# Mutating a minibinder against ribosomal silencing factor RsfS

The target is ribosomal silencing factor RsfS: MAIAGKELAIACARAAEEIQAEDICVLDLTGVSTLTDFMVVCSGTSLPHLKAVMRDVEKDVIEKFATSPAQAEGGSDSRWMVLDYIDVMVHVMHQELRDLYGLEDLWAEGKEVEWQDTAE

The starting binder is: PPDLSPEEQREAMRRLLRGSRLAGLTKGKLFRAIVPVVRFLVEEFPLVPDAEKQRALEEHLRSQGIPELIVEEAAALLRNKQAAHKRRKAAQ

This is the structural model for those sequences.
Amino acid sequence: MAIAGKELAIACARAAEEIQAEDICVLDLTGVSTLTDFMVVCSGTSLPHLKAVMRDVEKDVIEKFATSPAQAEGGSDSRWMVLDYIDVMVHVMHQELRDLYGLEDLWAEGKEVEWQDTAE
Amino acid sequence: PPDLSPEEQREAMRRLLRGSRLAGLTKGKLFRAIVPVVRFLVEEFPLVPDAEKQRALEEHLRSQGIPELIVEEAAALLRNKQAAHKRRKAAQ
Repeated sequence: MAIAGKELAIACARAAEEIQAEDICVLDLTGVSTLTDFMVVCSGTSLPHLKAVMRDVEKDVIEKFATSPAQAEGGSDSRWMVLDYIDVMVHVMHQELRDLYGLEDLWAEGKEVEWQDTAE
Repeated sequence: PPDLSPEEQREAMRRLLRGSRLAGLTKGKLFRAIVPVVRFLVEEFPLVPDAEKQRALEEHLRSQGIPELIVEEAAALLRNKQAAHKRRKAAQ
């Protein structure tokens, strides 16, 4: 069954965690942003790892929830990749760019969403 | 560079903005274009007043045909980044 909104954002964050993306954050931007409703931000320190995170998140969400992004941005040499699910935007960023741009500072009114599984 | 006069910084800021082509971008490309511009505006032009940076950003986005709600969001991002920048400076 297709998934959207908060549940999709959580699914993306959990998929990123499974391939050991670092510093994973989910922000609820409803009422804050006109561009999207939820933002998932995660990072890593190598280009191969960032590529793997982007691909594994996309693959996992397709396999589990039959949900594909509307667009994806960032090539194989990019340090900042985006999966655009319309109401969820996933940012996979090199830690250097994560620190430089500070997306949480930019959307300071966003509210952090609890996304990790309780003990299953 | 930090040794530019205020007038030189304004000119550098206008060049940065004119080089930022935002019309027709997908949402993901728009994120990746606006965020660096906001950072540059905050960090590279310390002698340009914050209100002037905000007007320049808004005017540029409007000239590109960017919808007003997105222009307003970009202005909010700039204000938030300015506030965060000041907090980090004060903590040093």

All structures and binding outcomes here are predictions drawn from modeled interfaces, not measurements.

## The interface along binder helices 2 and 4

What does F31W+P36L+I70M+L77Y do to the starting binder?

Prediction: A large loss of affinity is expected. The mutant cannot be placed reliably on the target. The original side chains rest against a mostly nonpolar surface that includes target L35, W80, Y101 and W107. Larger replacements may crowd it, though no single mutation can be blamed.

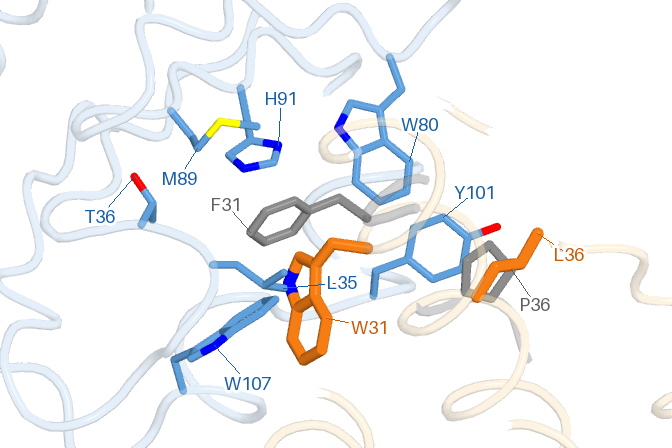
F31W+P36L overlaid on the earlier pose near target W80, Y101 and W107, with old side chains gray, new ones orange and target residues blue. In every panel, a dashed line is a polar contact in that particular model; the text counts only contacts that most of the models share.

How does K27W+F31V+I70Q+K81M compare with the same parent sequence?

Prediction: Predicted binding is weaker. Binder W27 loses the lysine's salt bridge to target D84 and its hydrogen bonds to the target backbone. Binder F31 reached target L35, M89, H91 and W107, whereas valine meets only W80 and probably underfills this pocket.

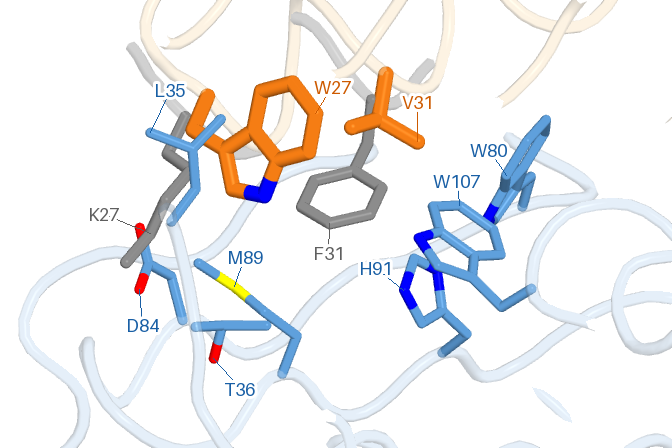
F31V+K27W beside target L35, D84, M89 and H91.

What happens with P36A alone?

Prediction: It is expected to enhance affinity, and the mutant becomes the parent sequence. Proline lay against target W80 and Y101, while alanine only grazes Y101, so the contacts do not explain the gain. Alanine may suit helix 2 better, since proline lacks the backbone NH used in helical hydrogen bonding.

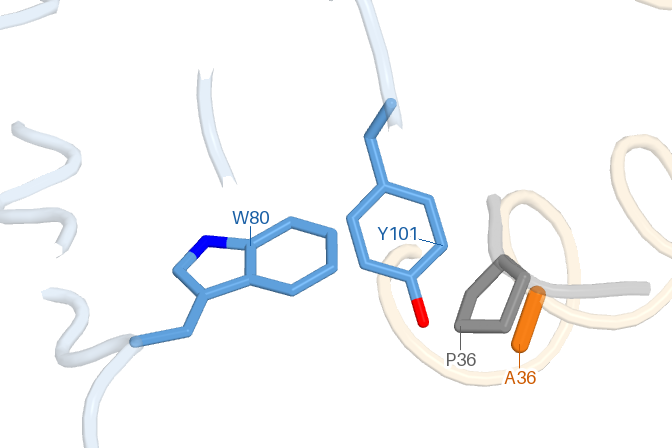
P36A beside target W80 and Y101.

With A36 in place, what follows from K27E+L69E+L77I+N80D?

Prediction: The predicted loss is large, and no dependable complex emerges. Binder K27 sat near target D84, and binder N80 hydrogen-bonded to target E109. Acids at these positions could be repelled, although the other mutations may contribute.

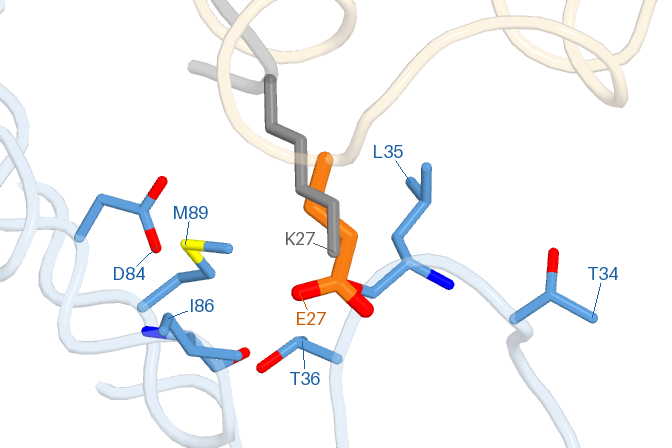
K27E near target L35, D84 and M89.

## Helix 4 and the target loops

What is the effect of L69S?

Prediction: Modeled binding is much weaker. Leucine leaned on target T34, but serine keeps no lasting contact. The binder shifts, and its K81 and A84 lose their contacts with target L100 and D105. In this parent sequence, the leucine may help seat the whole helix.

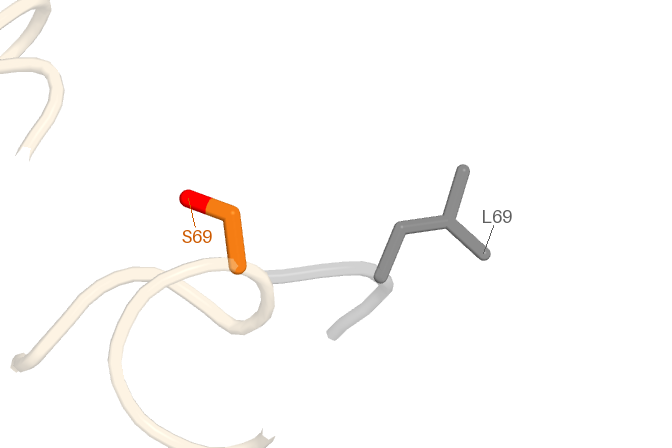
L69S with the old binder overlaid on the new pose and no target residue near enough to draw.

How does K27L+A36M+E73I+N80R fare?

Prediction: It is expected to reduce affinity sharply, and its placement is uncertain. Binder E73 hydrogen-bonded to target S33, T34 and W107, which an isoleucine side chain cannot do. That is a plausible cause, but this mutant does not isolate it.

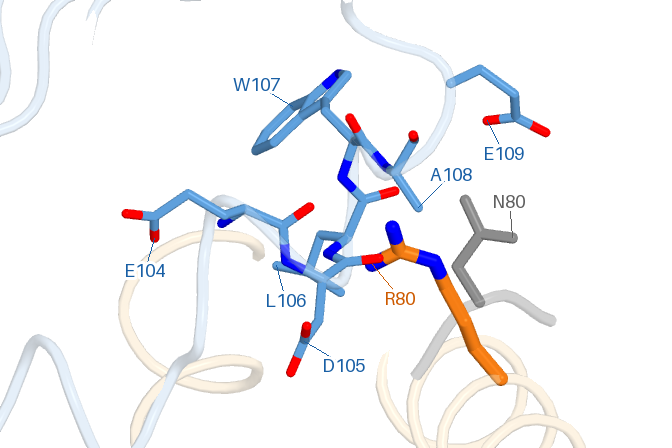
N80R overlaid on the earlier pose near target L106 and E109.

What about V37L+N80R+K81F+H85D?

Prediction: This is a large predicted loss. Binder R80 forms a salt bridge with target E109, but positions 80 and 81 give up hydrogen bonds to the backbone of target L106 and L100. Binder V35 and E73 also lose touch with target W107. Positions 37 and 85 make no lasting contact before or after, so any effect of theirs is probably indirect.

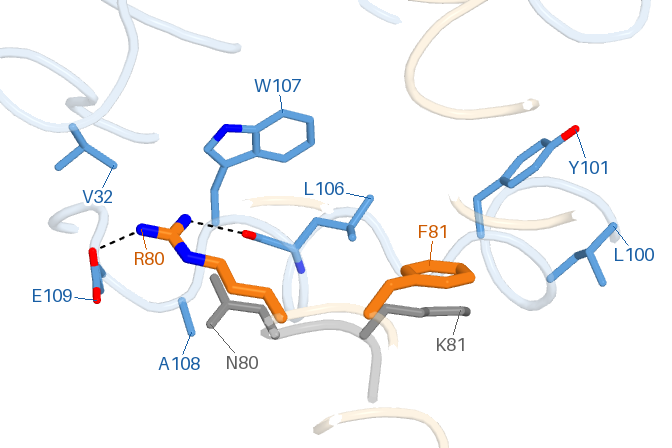
N80R+K81F among target L100, Y101, L106 and E109.

Where does I70L+E73W leave the binder?

Prediction: Computed affinity falls steeply. Position 70 still meets target L35, but W73 trades the glutamate's hydrogen bonds for contact with target L106. Binder V35 and L77 both lose target W107, suggesting that the bulky ring disturbs the neighboring fit.

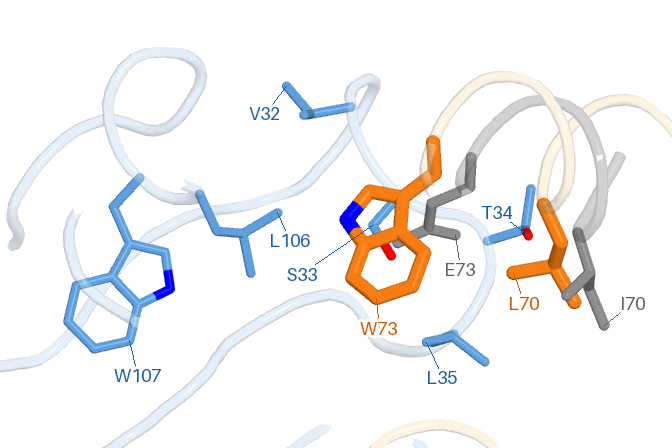
E73W+I70L near target S33, T34, L35, L106 and W107.

## The edge at target L100 and Y101

What does R39V+E43D do?

Prediction: Predicted binding is stronger, and both mutations enter the parent sequence. V39 keeps contact with target Y101 but not L100, and D43 loses the glutamate's faint touch on L100. Meanwhile, binder F31 gains target M39, W80 and H91. Better seating of that ring may explain the gain, which cannot be assigned to either mutation alone.

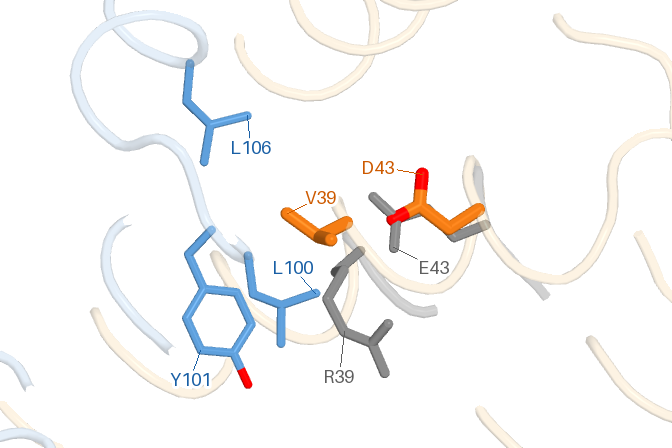
R39V+E43D beside target L100, Y101 and L106.

## The target's S33 and T34 loop and the wider interface

Starting from this parent sequence, how does E73D+K81E fare?

Prediction: The pair is expected to reduce affinity. Binder D73 still hydrogen-bonds to target T34 but no longer to S33 or W107, so the shorter acid seems to lack the reach. Binder E81 stays against target L106, though its reversed charge may also matter.

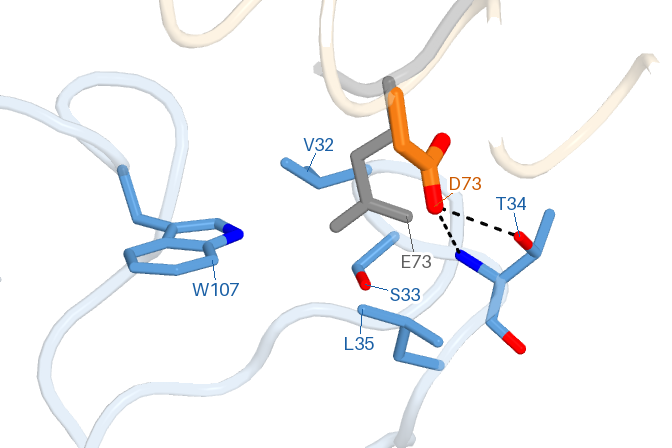
E73D beside target S33, T34 and W107.

What does L69S do now that V39 and D43 are present?

Prediction: Expected affinity is about unchanged, and the parent sequence keeps its leucine. This time serine holds the contact with target T34. The same mutation was very costly earlier, so its effect apparently depends on how the rest of the binder sits.

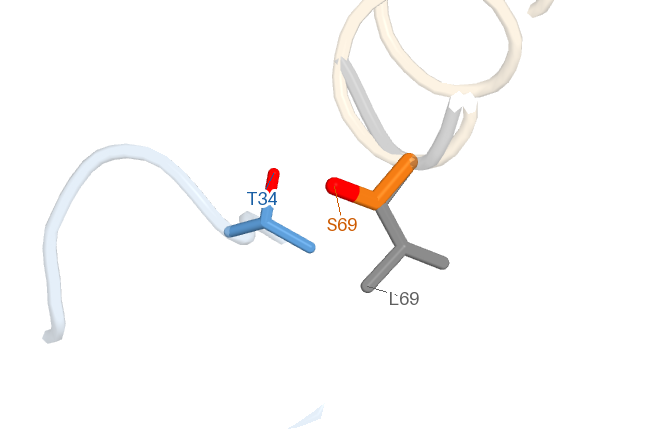
L69S beside target T34.

What comes of R32Y+V39R+E73D+L77H?

Prediction: Binding is predicted to be far weaker, with no trustworthy bound structure. Binder R32 lay against target W80 and V82, and binder L77 against target L106 and W107. Altering both while shortening the acid at 73 may remove too much support.

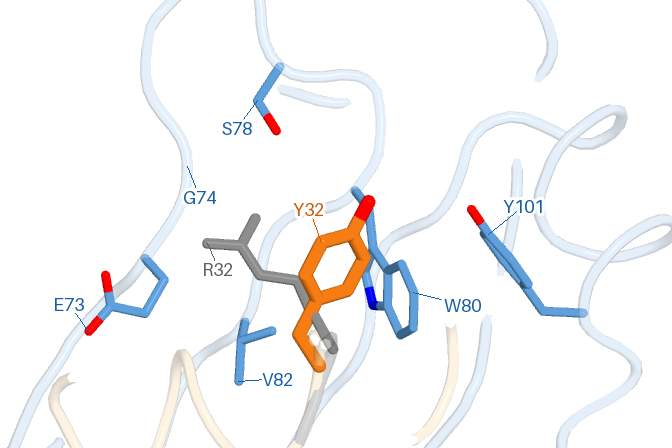
R32Y overlaid on the earlier pose near target S78, W80 and V82.

And T26V+R32I+I70A+E73N?

Prediction: A large predicted loss results, and the binding arrangement is unresolved. Valine lacks the hydroxyl of binder T26, which hydrogen-bonded to target E73, and alanine offers target L35 less surface than I70 did. The binder's own E73 also loses its charge. Any of these changes, or the loss of R32, could contribute.

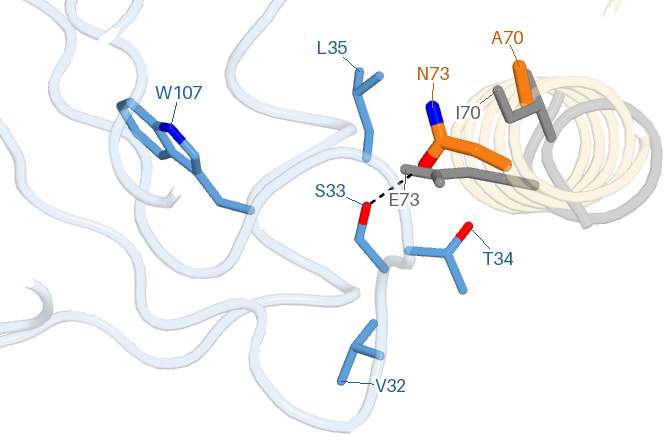
E73N+I70A near target S33, T34, L35 and W107.

How does the binder respond to K29N+F31H+L77F+N80A?

Prediction: Expected affinity drops greatly, and the mutant finds no convincing position. The mutations remove binder K29's salt bridge to target E73 and the amide of binder N80, a hydrogen-bond partner of target E109. They also put a more polar ring at position 31, which probably suits its largely nonpolar pocket poorly.

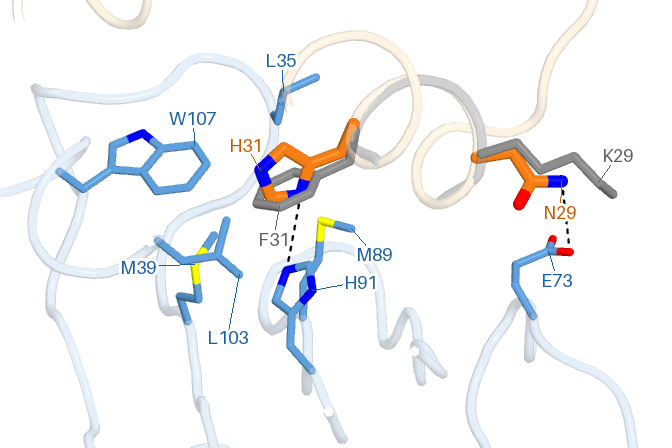
F31H+K29N near target L35, E73, M89 and W107.

What does E73K do on its own?

Prediction: It is expected to reduce affinity severely, leaving no reliable model of the complex. This mutant isolates binder position 73. Glutamate can accept hydrogen bonds from target S33, T34 and W107, whereas lysine is a positively charged donor and is probably mismatched with these groups.

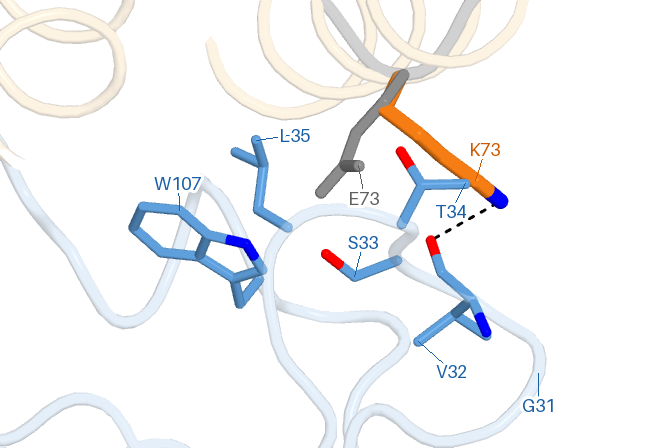
E73K near target S33, T34 and W107.

## The pocket around binder position 31

What is the outcome of F31E+F40L+E73K+L77F?

Prediction: Modeled binding is far weaker. Binder E31 hydrogen-bonds to target H91 and W107 but loses much of the ring's nonpolar contact. Binder K73 leaves target S33 and T34 and pairs with E109. Burying an acid is generally costly, yet E73K was very damaging alone, so the share due to F31E is unknown.

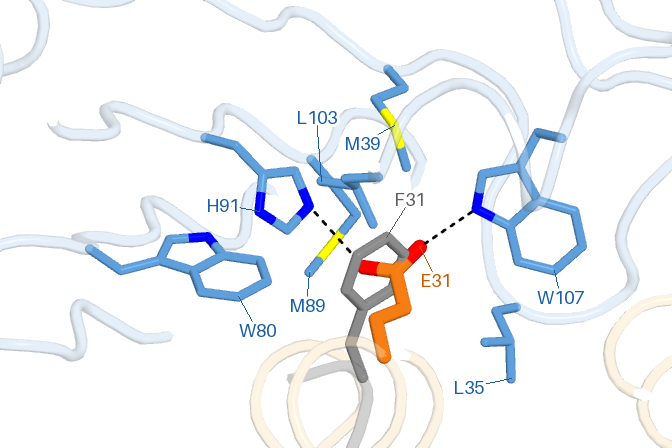
F31E among target L35, M89, H91 and W107.

How does F31L+V35A+N80R+H85Q compare with the parent sequence?

Prediction: It brings a predicted loss. Binder L31 retains target L35, M89, H91 and W107, and binder R80 forms a salt bridge with target E109. Binder V35 spanned target W80, Y101, L103, L106 and W107, but alanine reaches only W80. The resulting gap is a likely, though unisolated, cause.

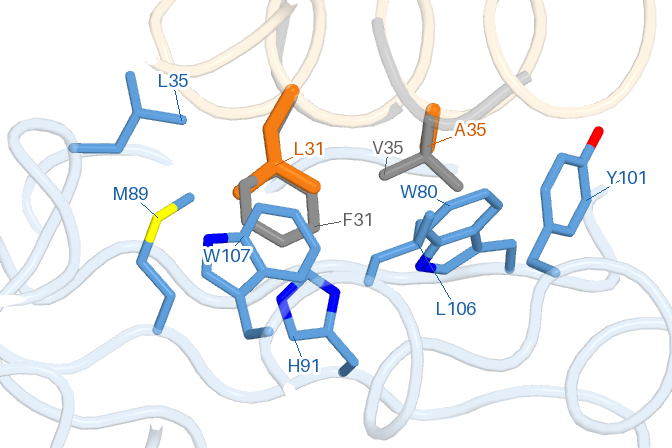
F31L+V35A among target L35, W80, Y101, L106 and W107.

What happens with F31L+V39N+D43E+L69S?

Prediction: The combination is expected to enhance affinity and becomes the parent sequence. Binder L31 keeps most of the pocket contacts, and S69 still meets target T34. Binder N39 touches target L100 as well as Y101, and K81 regains its hydrogen bond to the L100 backbone, while E43 has no lasting partner. The renewed hold on L100 may help, but the credit belongs to the set.

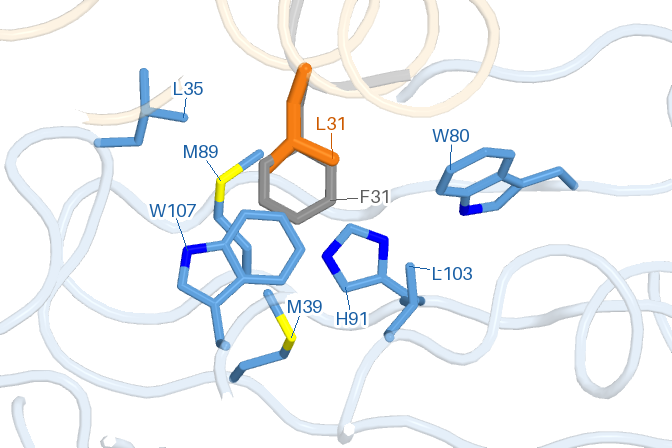
F31L among target L35, W80, M89, H91 and W107.

From there, what does L31N+R87L do?

Prediction: Computed binding is weaker, so neither mutation is kept. Binder N31 hydrogen-bonds to target H91 but loses W80, M89 and W107. Binder R87 only brushed target D105, and leucine there makes no lasting contact, so poorer filling of the pocket is the likelier explanation.

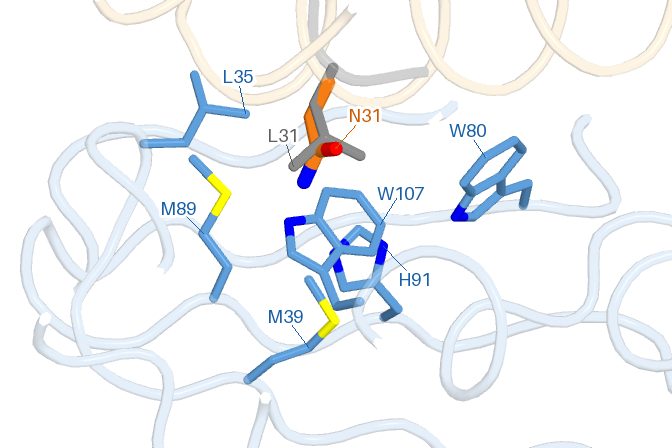
L31N among target L35, W80, M89, H91 and W107.

## The whole interface

The best design overall is: PPDLSPEEQREAMRRLLRGSRLAGLTKGKLLRAIVAVVNFLVEEFPLVPDAEKQRALEEHLRSQGIPESIVEEAAALLRNKQAAHKRRKAAQ

It differs from the start by F31L+P36A+R39N+L69S. Its predicted binding is much stronger, and its interface is modeled with confidence.

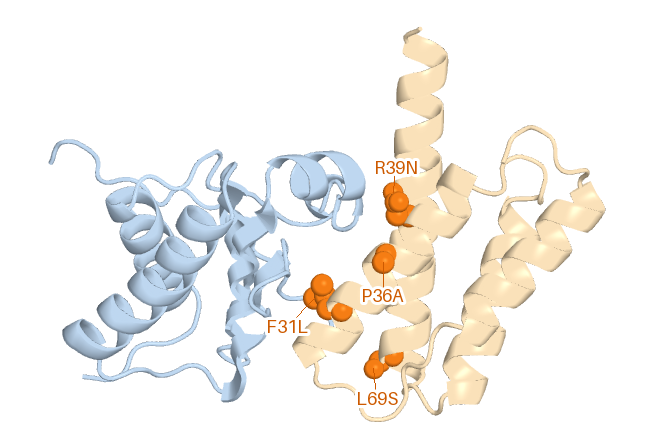
The final complex, with the target pale blue, the binder pale orange and the side chains changed by F31L+P36A+R39N+L69S as orange spheres.

The predictions favor a nonpolar center on binder helix 2. Position 31 suits phenylalanine or leucine, large enough to fill the pocket lined by target L35, W80, M89, H91 and W107, and V35 covers the adjoining surface. From helix 4, I70 meets target L35, and L77 meets target L106 and W107.

Around this center, they favor polar side chains of the right length and charge. The clearest case is binder E73, which hydrogen-bonds to target S33, T34 and W107: every mutant replacing it has weaker predicted binding. Binder K27 pairs with target D84, and N80 and K81 hydrogen-bond to the target backbone, though the evidence for these comes only from combined mutations.

At the margins, the predictions prefer alanine to proline at binder position 36, accept valine or asparagine at 39, and tolerate serine at 69 only in some backgrounds. They argue against small or polar residues at 31, trimming V35, enlarging several central side chains at once, and placing acids opposite target D84 and E109. A new salt bridge at the edge is not expected to make up for a poorer fit at the center.